# Side-chain swaps in a minibinder against PTS sorbitol transporter subunit IIA

The target is PTS sorbitol transporter subunit IIA from Actinomycetes: MTTELYTSTVTGIGADAPGMFEAGVIILFGEPVPPALADVSVVHAHTGELARDIEPGDVIAIGPAEYRVEQIGEQASGNMRELGHLVLYVDAGEQKLLPGAVHVTGPAPAPQTGARITVRAGG

The starting design is a 90-residue minibinder: MKEGMTDKEMFEYLYNIFSKYFSKSDARKFAKIVVRLLKYAFGVEKFSDADYEGAKKIIDYLIEEAKKSKAEQLRAIAEVVLLIAPLPEQ

Computed backbone of the complex, before any changes:
């Protein structure tokens, strides 16, 4: 049984965001994105509120890519609710967990405009 | 780095430093990104109006991470974005 906690759609990929993908970093930012941040962000438009805080074991899907949450900073779910802002660090290992970040395991980032974003409860 | 630098002066300062560690293309991109992020962080339209001490701390941090690797620089840029994104829109 899979419970969707959040749904959204990618509406834009900042010109410098692919450079971030090479370092395993996905910066999500909901519309309206501040112009200064847009160039590094994956911009998206959500259709509902985050049903509950994101927890380890949850899955963040961006199109066909699935990212399992390993650790999540204490400010990350609030930022996601208020701004649609979340920074995913893919396969970060022992990197320090920042308050607004989520450490995930999953494939190399390649998000595309039009991709569906979901957060769903882990099994 | 000196107080009162313009957008162009700050871009050139960062470009010259980053080009020691990265390709010219990457150095140009990082310098542009950093100037834009700092202007947003301090709520200014001109870099010359930014808080010098605050900007210097962030710039010095980003330069230290650039010396390590491109990946560490990109992660440091992401950290700066995390710190400034909750700030009120200017």
């Amino acid at each position: 049984m899979t419970t969707e906690l959040y749904t959204s759609t990618v509406t834009g990929i900042g010109a410098d965001a692919p450079g971030m993908f090479e370092a395993g970093v996905i910066i999500l930012f909901g519309e309206p994105v501040p112009p200064a941040l847009a160039d590094v962000s994956v911009v998206h438009a959500h259709t509902g509120e985050l049903a509950r805080d994101i927890e380890p074991g949850d899955v963040i899907a961006i199109g066909p890519a699935e990212y399992r949450v390993e650790q999540i900073g204490e400010q990350a779910s609030g930022n996601m609710r208020e701004l649609g802002h979340l920074v995913l660090y893919v396969d970060a290992g022992e990197q320090k967990l920042l308050p607004g970040a989520v450490h995930v395991t999953g494939p190399a980032p390649a998000p595309q405009t039009g991709a569906r974003i979901t957060v769903r409860a882990g099994g | 780095m000196k107080e009162g630098m313009t957008d162009k002066e700050m871009f050139e300062y960062l470009y010259n430093i980053f080009s020691k560690y990265f390709s010219k293309s990457d150095a140009r991109k990082f310098a542009k990104i950093v100037v834009r992020l700092l202007k947003y962080a301090f709520g200014v339209e001109k870099f010359s109006d930014a808080d010098y001490e605050g900007a210097k701390k962030i710039i010095d941090y980003l330069i230290e991470e650039a010396k390590k690797s491109k990946a560490e620089q990109l992660r440091a840029i992401a950290e700066v974005v995390l710190l400034i994104a909750p700030l009120p829109e200017q």

The site combines a largely nonpolar surface with an acidic flank. The binder's fourth helix lies across the nonpolar part, meeting target G19, M20 and A23 in a helix, I27, V87 and Y89 in strands, and H85, L98 and G100 in loops. Its second helix covers the flank, where target D16 and D39 sit near P34, A36, L37 and V40.

All structures here are computed, so every effect on binding is a prediction and none is a measurement. Each variant is made from the best design so far, the incumbent, and compared with it.

1. What happens when binder position 82, in the fourth helix, goes from L to A? Predicted affinity decreases. The leucine rests against target H85, V87, L98 and G100, whereas alanine only grazes H85 and V87. Binder I84 also loses its contact with target L37. A lone methyl group probably leaves this space underfilled and offers nothing in exchange, and L82 stays.

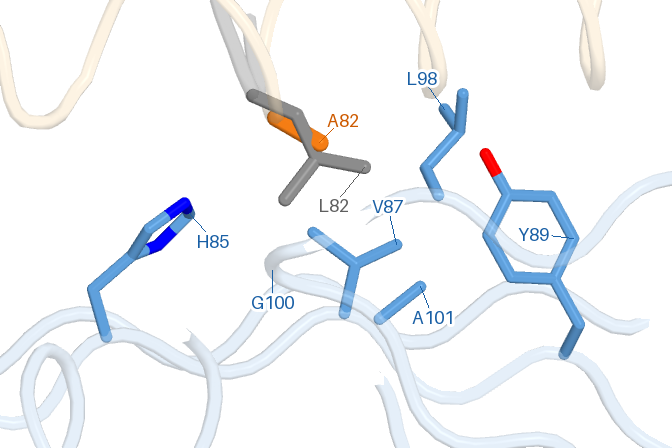
The L to A swap at position 82, with the old side chain gray, the new one orange, and target residues including H85, V87, L98 and G100 blue. Here and below, any dashes link polar atoms that lie close in one sampled model; the description keeps to bonds found in a majority of the models.

2. How does the fourth helix take K to N at position 70 together with I to F at position 84? The predicted effect is strongly negative. In the incumbent, K70 forms a salt bridge with target E22, and I84 leans on target L37. The variant has no reliable bound arrangement. Losing the charge could matter, as could crowding by the ring, but the paired swaps cannot be judged separately.

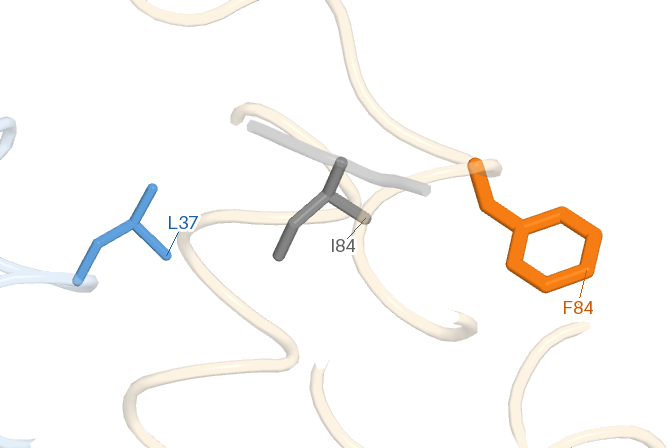
The I to F swap at position 84 beside target L37, with the variant laid onto the incumbent's pose.

3. What comes of two swaps that preserve charge, K to R at position 29 and E to D at position 79? Predicted affinity increases greatly, and both carry forward. In the second helix, R29 settles against target D16, which the lysine only brushes. In the fourth, D79 keeps the contact with target L98 and adds hydrogen bonding to target Y89, including a backbone interaction. Binder L82 gains target Y89 and A101, while binder R75 leaves that tyrosine. The shorter acid may be better placed for hydrogen bonding, though this variant alone cannot divide the credit.

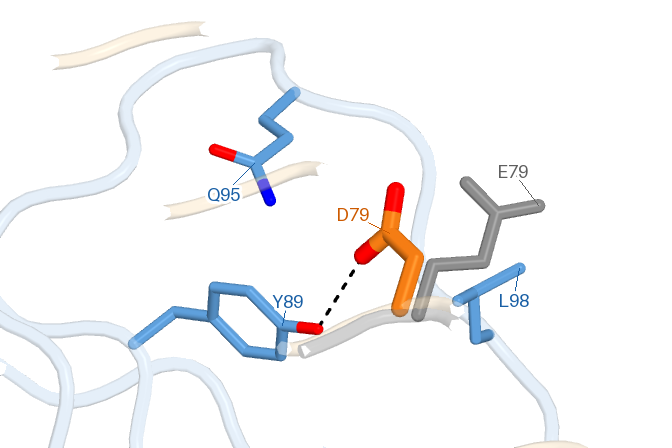
The E to D swap at position 79, with target Y89, Q95 and L98.

4. What does an aromatic ring do in the fourth helix, with L to F at position 74? The predicted effect is positive, and F74 joins the incumbent. Leucine touches target G19, M20 and A23; phenylalanine keeps G19 and M20, while binder A71 takes over A23. Binder R75 now meets target V25, and binder K32 forms a salt bridge with target D16. A flat ring plausibly suits the helix surface left exposed by glycine, which has no side chain.

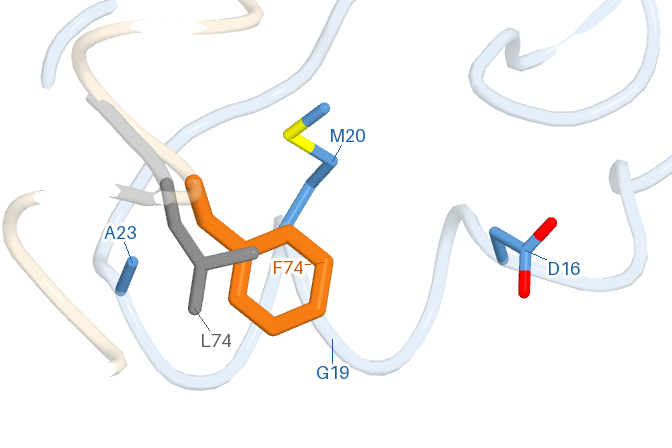
The L to F swap at position 74, facing target D16, G19, M20 and A23.

5. Where do I to W at position 77 and V to W at position 81 leave the design? Predicted affinity decreases sharply. These fourth-helix positions contact target M20 and I27, respectively, and with tryptophan at both the binder cannot be placed with confidence. The likely trouble is too much bulk a single turn apart, although either swap might be responsible.

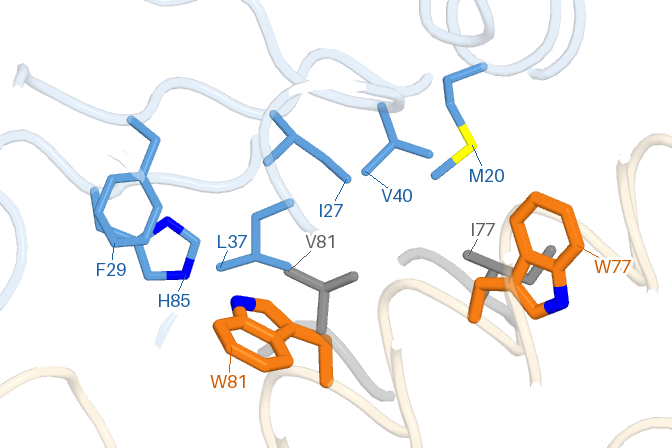
The I to W swap at position 77 and V to W at position 81, among target residues including M20, I27 and F29.

6. How does a charge fare in place of a nonpolar side chain, with L to D at position 82? Predicted affinity is about the same, so the incumbent keeps leucine. Aspartate still contacts target V87, L98 and G100, gives up target Y89, and hydrogen bonds to the backbone of target G100 and A101. Binder L83 picks up target P99, while binder K32 and R75 lose target D16 and V25, respectively. Polar bonds to the loop appear to offset what is lost.

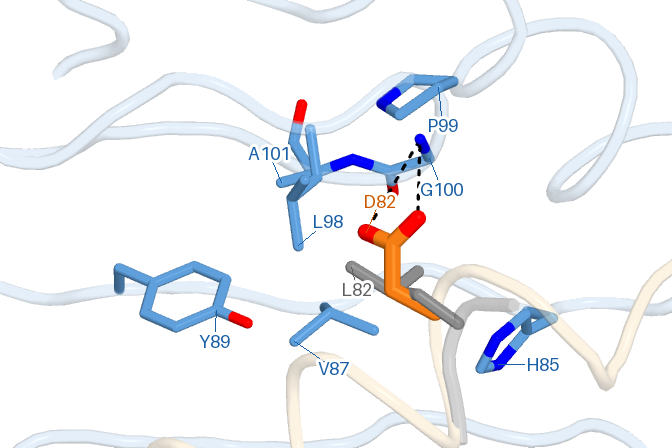
The L to D swap at position 82, with target V87, Y89 and the loop from L98 to A101.

7. Does D to E at position 60, in the third helix, change anything? The predicted effect is essentially neutral, and D60 remains. Neither acid makes a lasting contact with the target, so an extra methylene group presumably has little to act on.

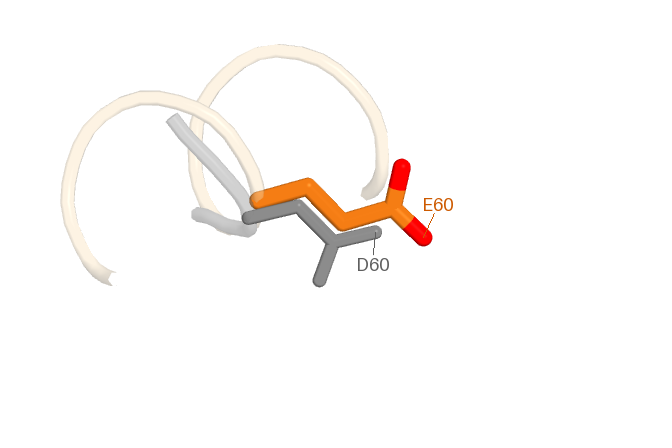
The D to E swap at position 60, with no target residue near enough to draw.

8. What follows from F to L at position 74 combined with A to R at position 78? There is a large decrease in predicted affinity. The incumbent sets F74 against target G19 and M20, and A78 against target Y89; the variant finds no dependable pose. Leucine at 74 already ranks below phenylalanine, and a long, charged arginine may add crowding near the target's strands, but its share is not isolated.

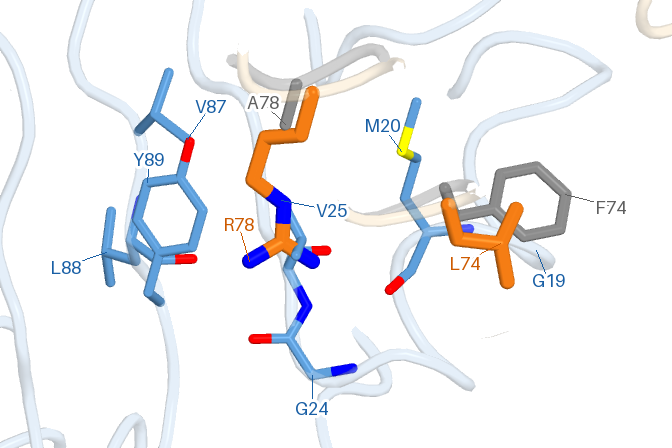
The F to L swap at position 74 and A to R at position 78, laid onto the incumbent's pose near target G19, M20, V25 and Y89.

9. How does the second helix respond to R to W at position 29? The predicted effect is negative. In the current incumbent, arginine both lies against target D16 and forms a salt bridge with it. Tryptophan keeps the contact and supplies a hydrogen bond, but carries no charge, and binder A71 loses target A23. This suggests that the acid is better served by a positive partner.

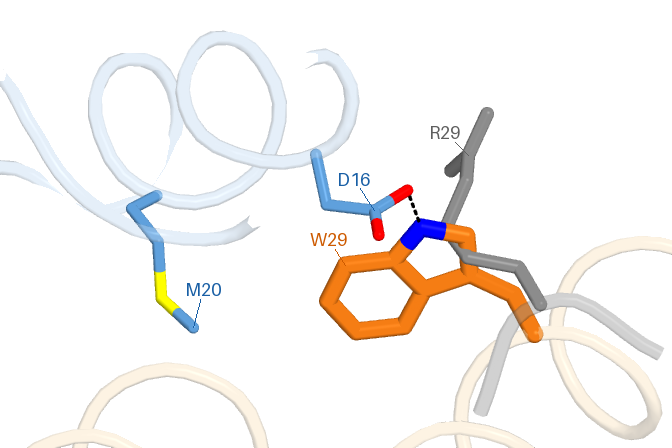
The R to W swap at position 29, beside target D16 and M20.

10. What if R to N at position 36 accompanies A to D at position 71? Predicted affinity decreases steeply. From the second helix, R36 forms a salt bridge with target D39 and a hydrogen bond to the backbone of target P35; asparagine merely touches target A36. In the fourth, D71 loses alanine's contact with target A23. The binder shifts, separating its Y40 from target A36 and its R75 from target V25. Both the broken charge pair and an acid facing a nonpolar patch could contribute.

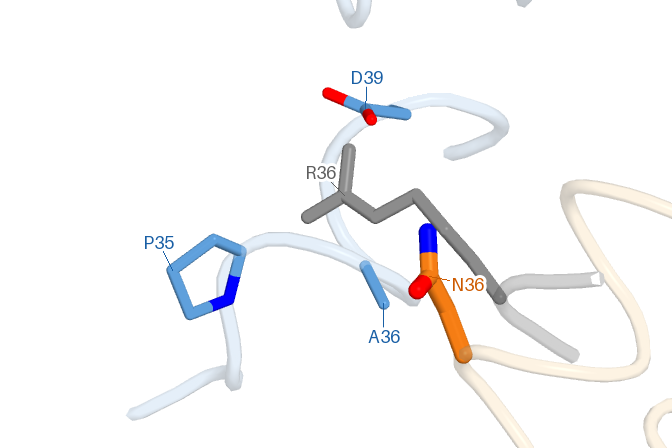
The R to N swap at position 36, with target P35, A36 and D39.

11. What does a small, branched side chain bring, with F to V at position 74? Predicted affinity decreases. Valine reaches target M20 and A23 but misses G19, and binder A71 and R75 come away from target A23 and V25. Being nonpolar seems insufficient here without the reach and breadth of a ring.

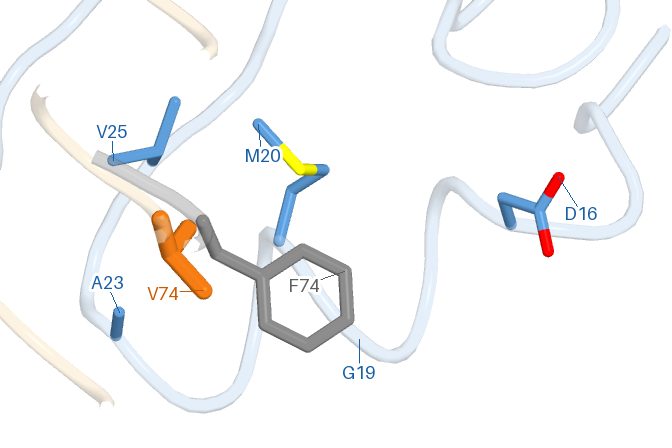
The F to V swap at position 74, near target G19, M20, A23 and V25.

12. And A to M at position 78, on its own? The predicted effect is negative and large. Alanine sits against target Y89, whereas the methionine variant yields no trustworthy pose. Since methionine is uncharged and flexible, size is the likeliest problem, a reading that also fits the earlier variant with arginine here.

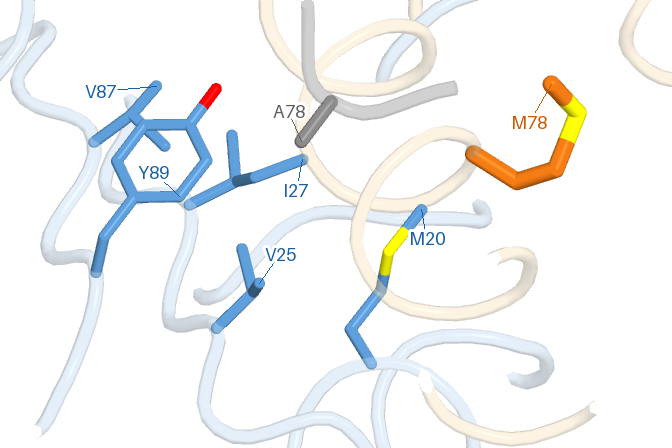
The A to M swap at position 78, laid onto the incumbent's pose among target M20, V25, I27, V87 and Y89.

13. What happens at the end of the fourth helix with E to Y at binder position 89? Predicted affinity increases, and this variant becomes the incumbent. The glutamate has no stable partner on the target, while the tyrosine lies against target L83. Extending the nonpolar interface probably explains the gain, which comes even though binder K32 loses its salt bridge with target D16.

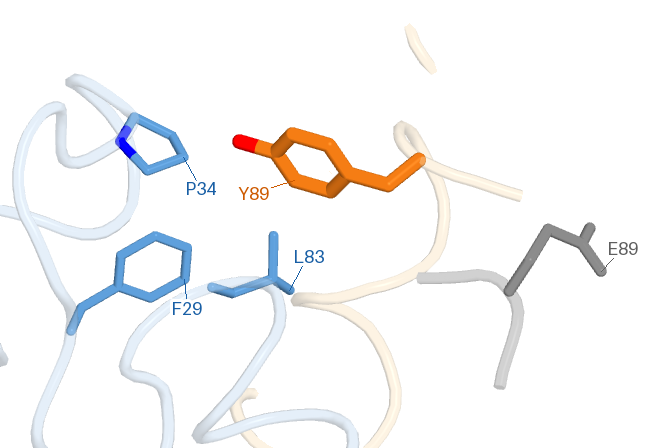
The E to Y swap at binder position 89 near target F29, P34 and L83, with the old binder laid onto the new pose.

14. How much does one carbon matter in I to V at position 77? Predicted affinity hardly moves, and I77 is retained. Both side chains contact target M20, so the smaller one apparently does the same job.

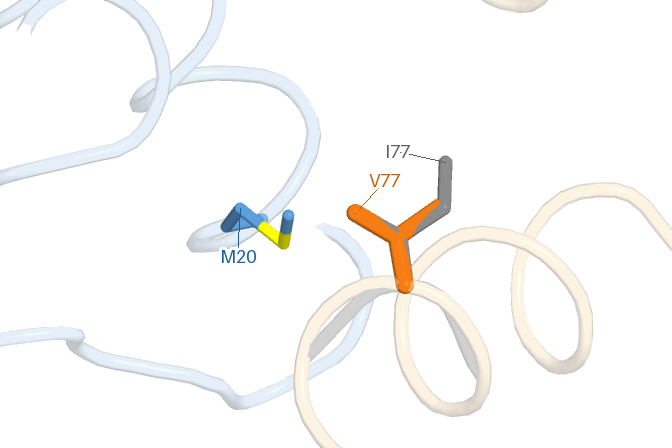
The I to V swap at position 77, next to target M20.

15. What about a more polar ring, F to H at position 74? The predicted effect is roughly neutral, leaving F74 in place. Histidine preserves the contacts with target G19 and M20 and adds A23, although binder R75 loses target V25. With both rings comparable, and leucine and valine behind phenylalanine, a flat shape seems to count for more than hydrophobicity.

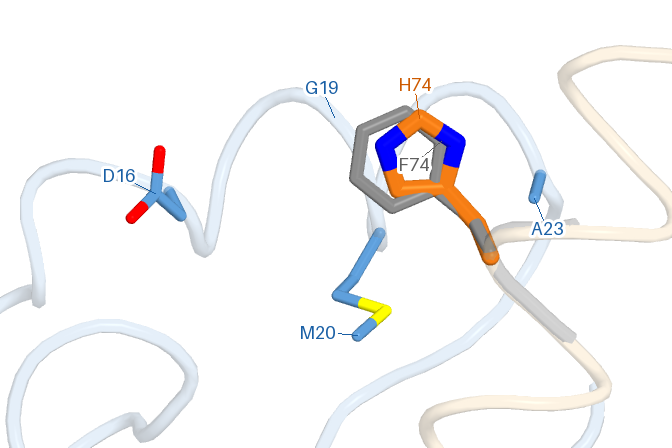
The F to H swap at position 74, with target D16, G19, M20 and A23.

16. How does L to Y at position 82 turn out? Predicted affinity decreases greatly. Leucine nestles among target V87, Y89, L98, G100 and A101. Tyrosine instead lies along target L98, P99 and G100 and hydrogen bonds to target Q75, while binder D79 loses its backbone hydrogen bond with target Y89. The ring may be too large for a space that accepts leucine or aspartate, disturbing the interactions next door.

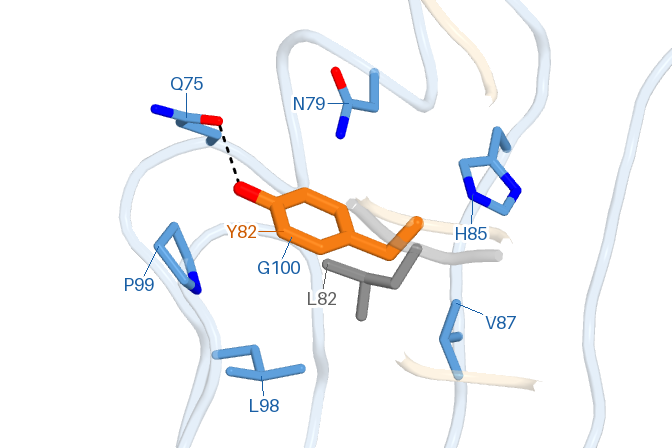
The L to Y swap at position 82, with target Q75, V87, L98, P99 and G100.

17. What results from L to R at binder position 37, in the second helix? The predicted effect is strongly negative. The leucine makes only glancing contact with target A36 and L37, and the variant has no convincing pose, so the contacts do not explain a loss this large. One possibility is that the leucine supports the binder's own fold.

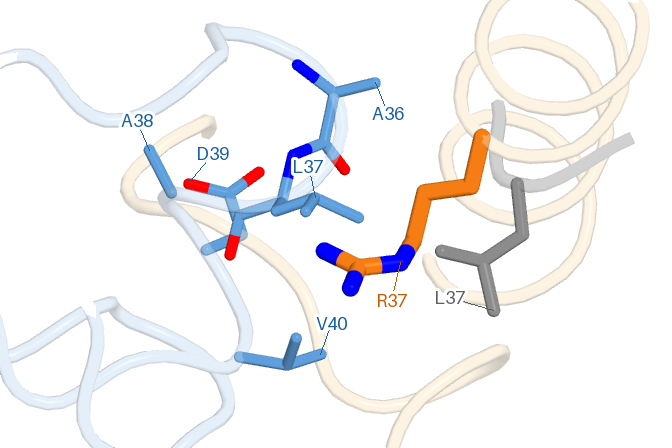
The L to R swap at binder position 37, laid onto the incumbent's pose beside target A36 through V40.

18. What does D to E at position 79 do by itself? Predicted affinity decreases, and D79 stays. Glutamate still touches target L98 but loses the hydrogen bonding to target Y89. Binder A78 also parts from that tyrosine, and binder R75 from target V25. With binder R29 held constant, this shows that aspartate contributes in its own right, probably because its shorter length puts the carboxylate in the proper place.

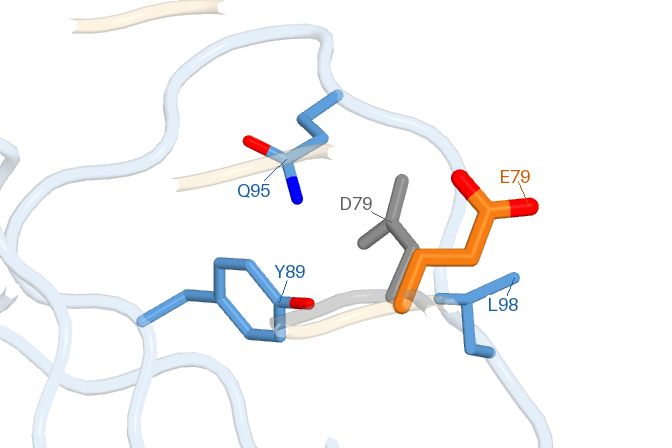
The D to E swap at position 79, with target Y89, Q95 and L98.

The best design overall is variant 13, with predicted affinity far above that of the start and a confidently modeled interface. It carries K to R at position 29, L to F at position 74, E to D at position 79 and E to Y at position 89.

Its sequence is: MKEGMTDKEMFEYLYNIFSKYFSKSDARRFAKIVVRLLKYAFGVEKFSDADYEGAKKIIDYLIEEAKKSKAEQFRAIADVVLLIAPLPYQ

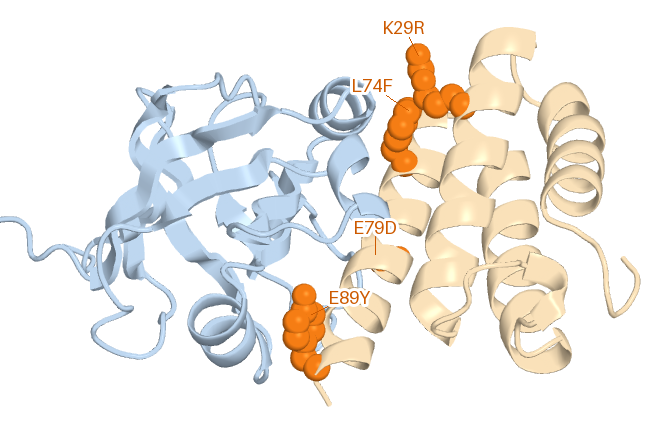
The whole final complex, with the target pale blue, the binder pale orange, and side chains that differ from the start as orange spheres.

What, then, does this target want from a binder? Along the fourth helix, the predictions favor a flat ring at 74 over target G19 and M20, a small alanine at 78, an aspartate at 79 to hydrogen bond with target Y89, and a tyrosine at 89 against target L83. Position 82 suits a medium-sized side chain, either leucine for packing or aspartate for bonding to the target's loop backbone. Modest branched residues at 77 and 81 cover target M20 and I27, with alanine at 71 against target A23.

Along the second helix, the predictions favor arginines at 29 and 36 facing target D16 and D39, with binder I33 and Y40 providing the packing nearby. They argue against enlarging 78, shrinking 82 to alanine or expanding it to tyrosine, giving up the ring at 74, lengthening the acid at 79, and putting arginine at binder 37. The cautions at binder 36, 70, 71, 81 and 84, and against tryptophan at 77, are less certain because they rest on paired swaps.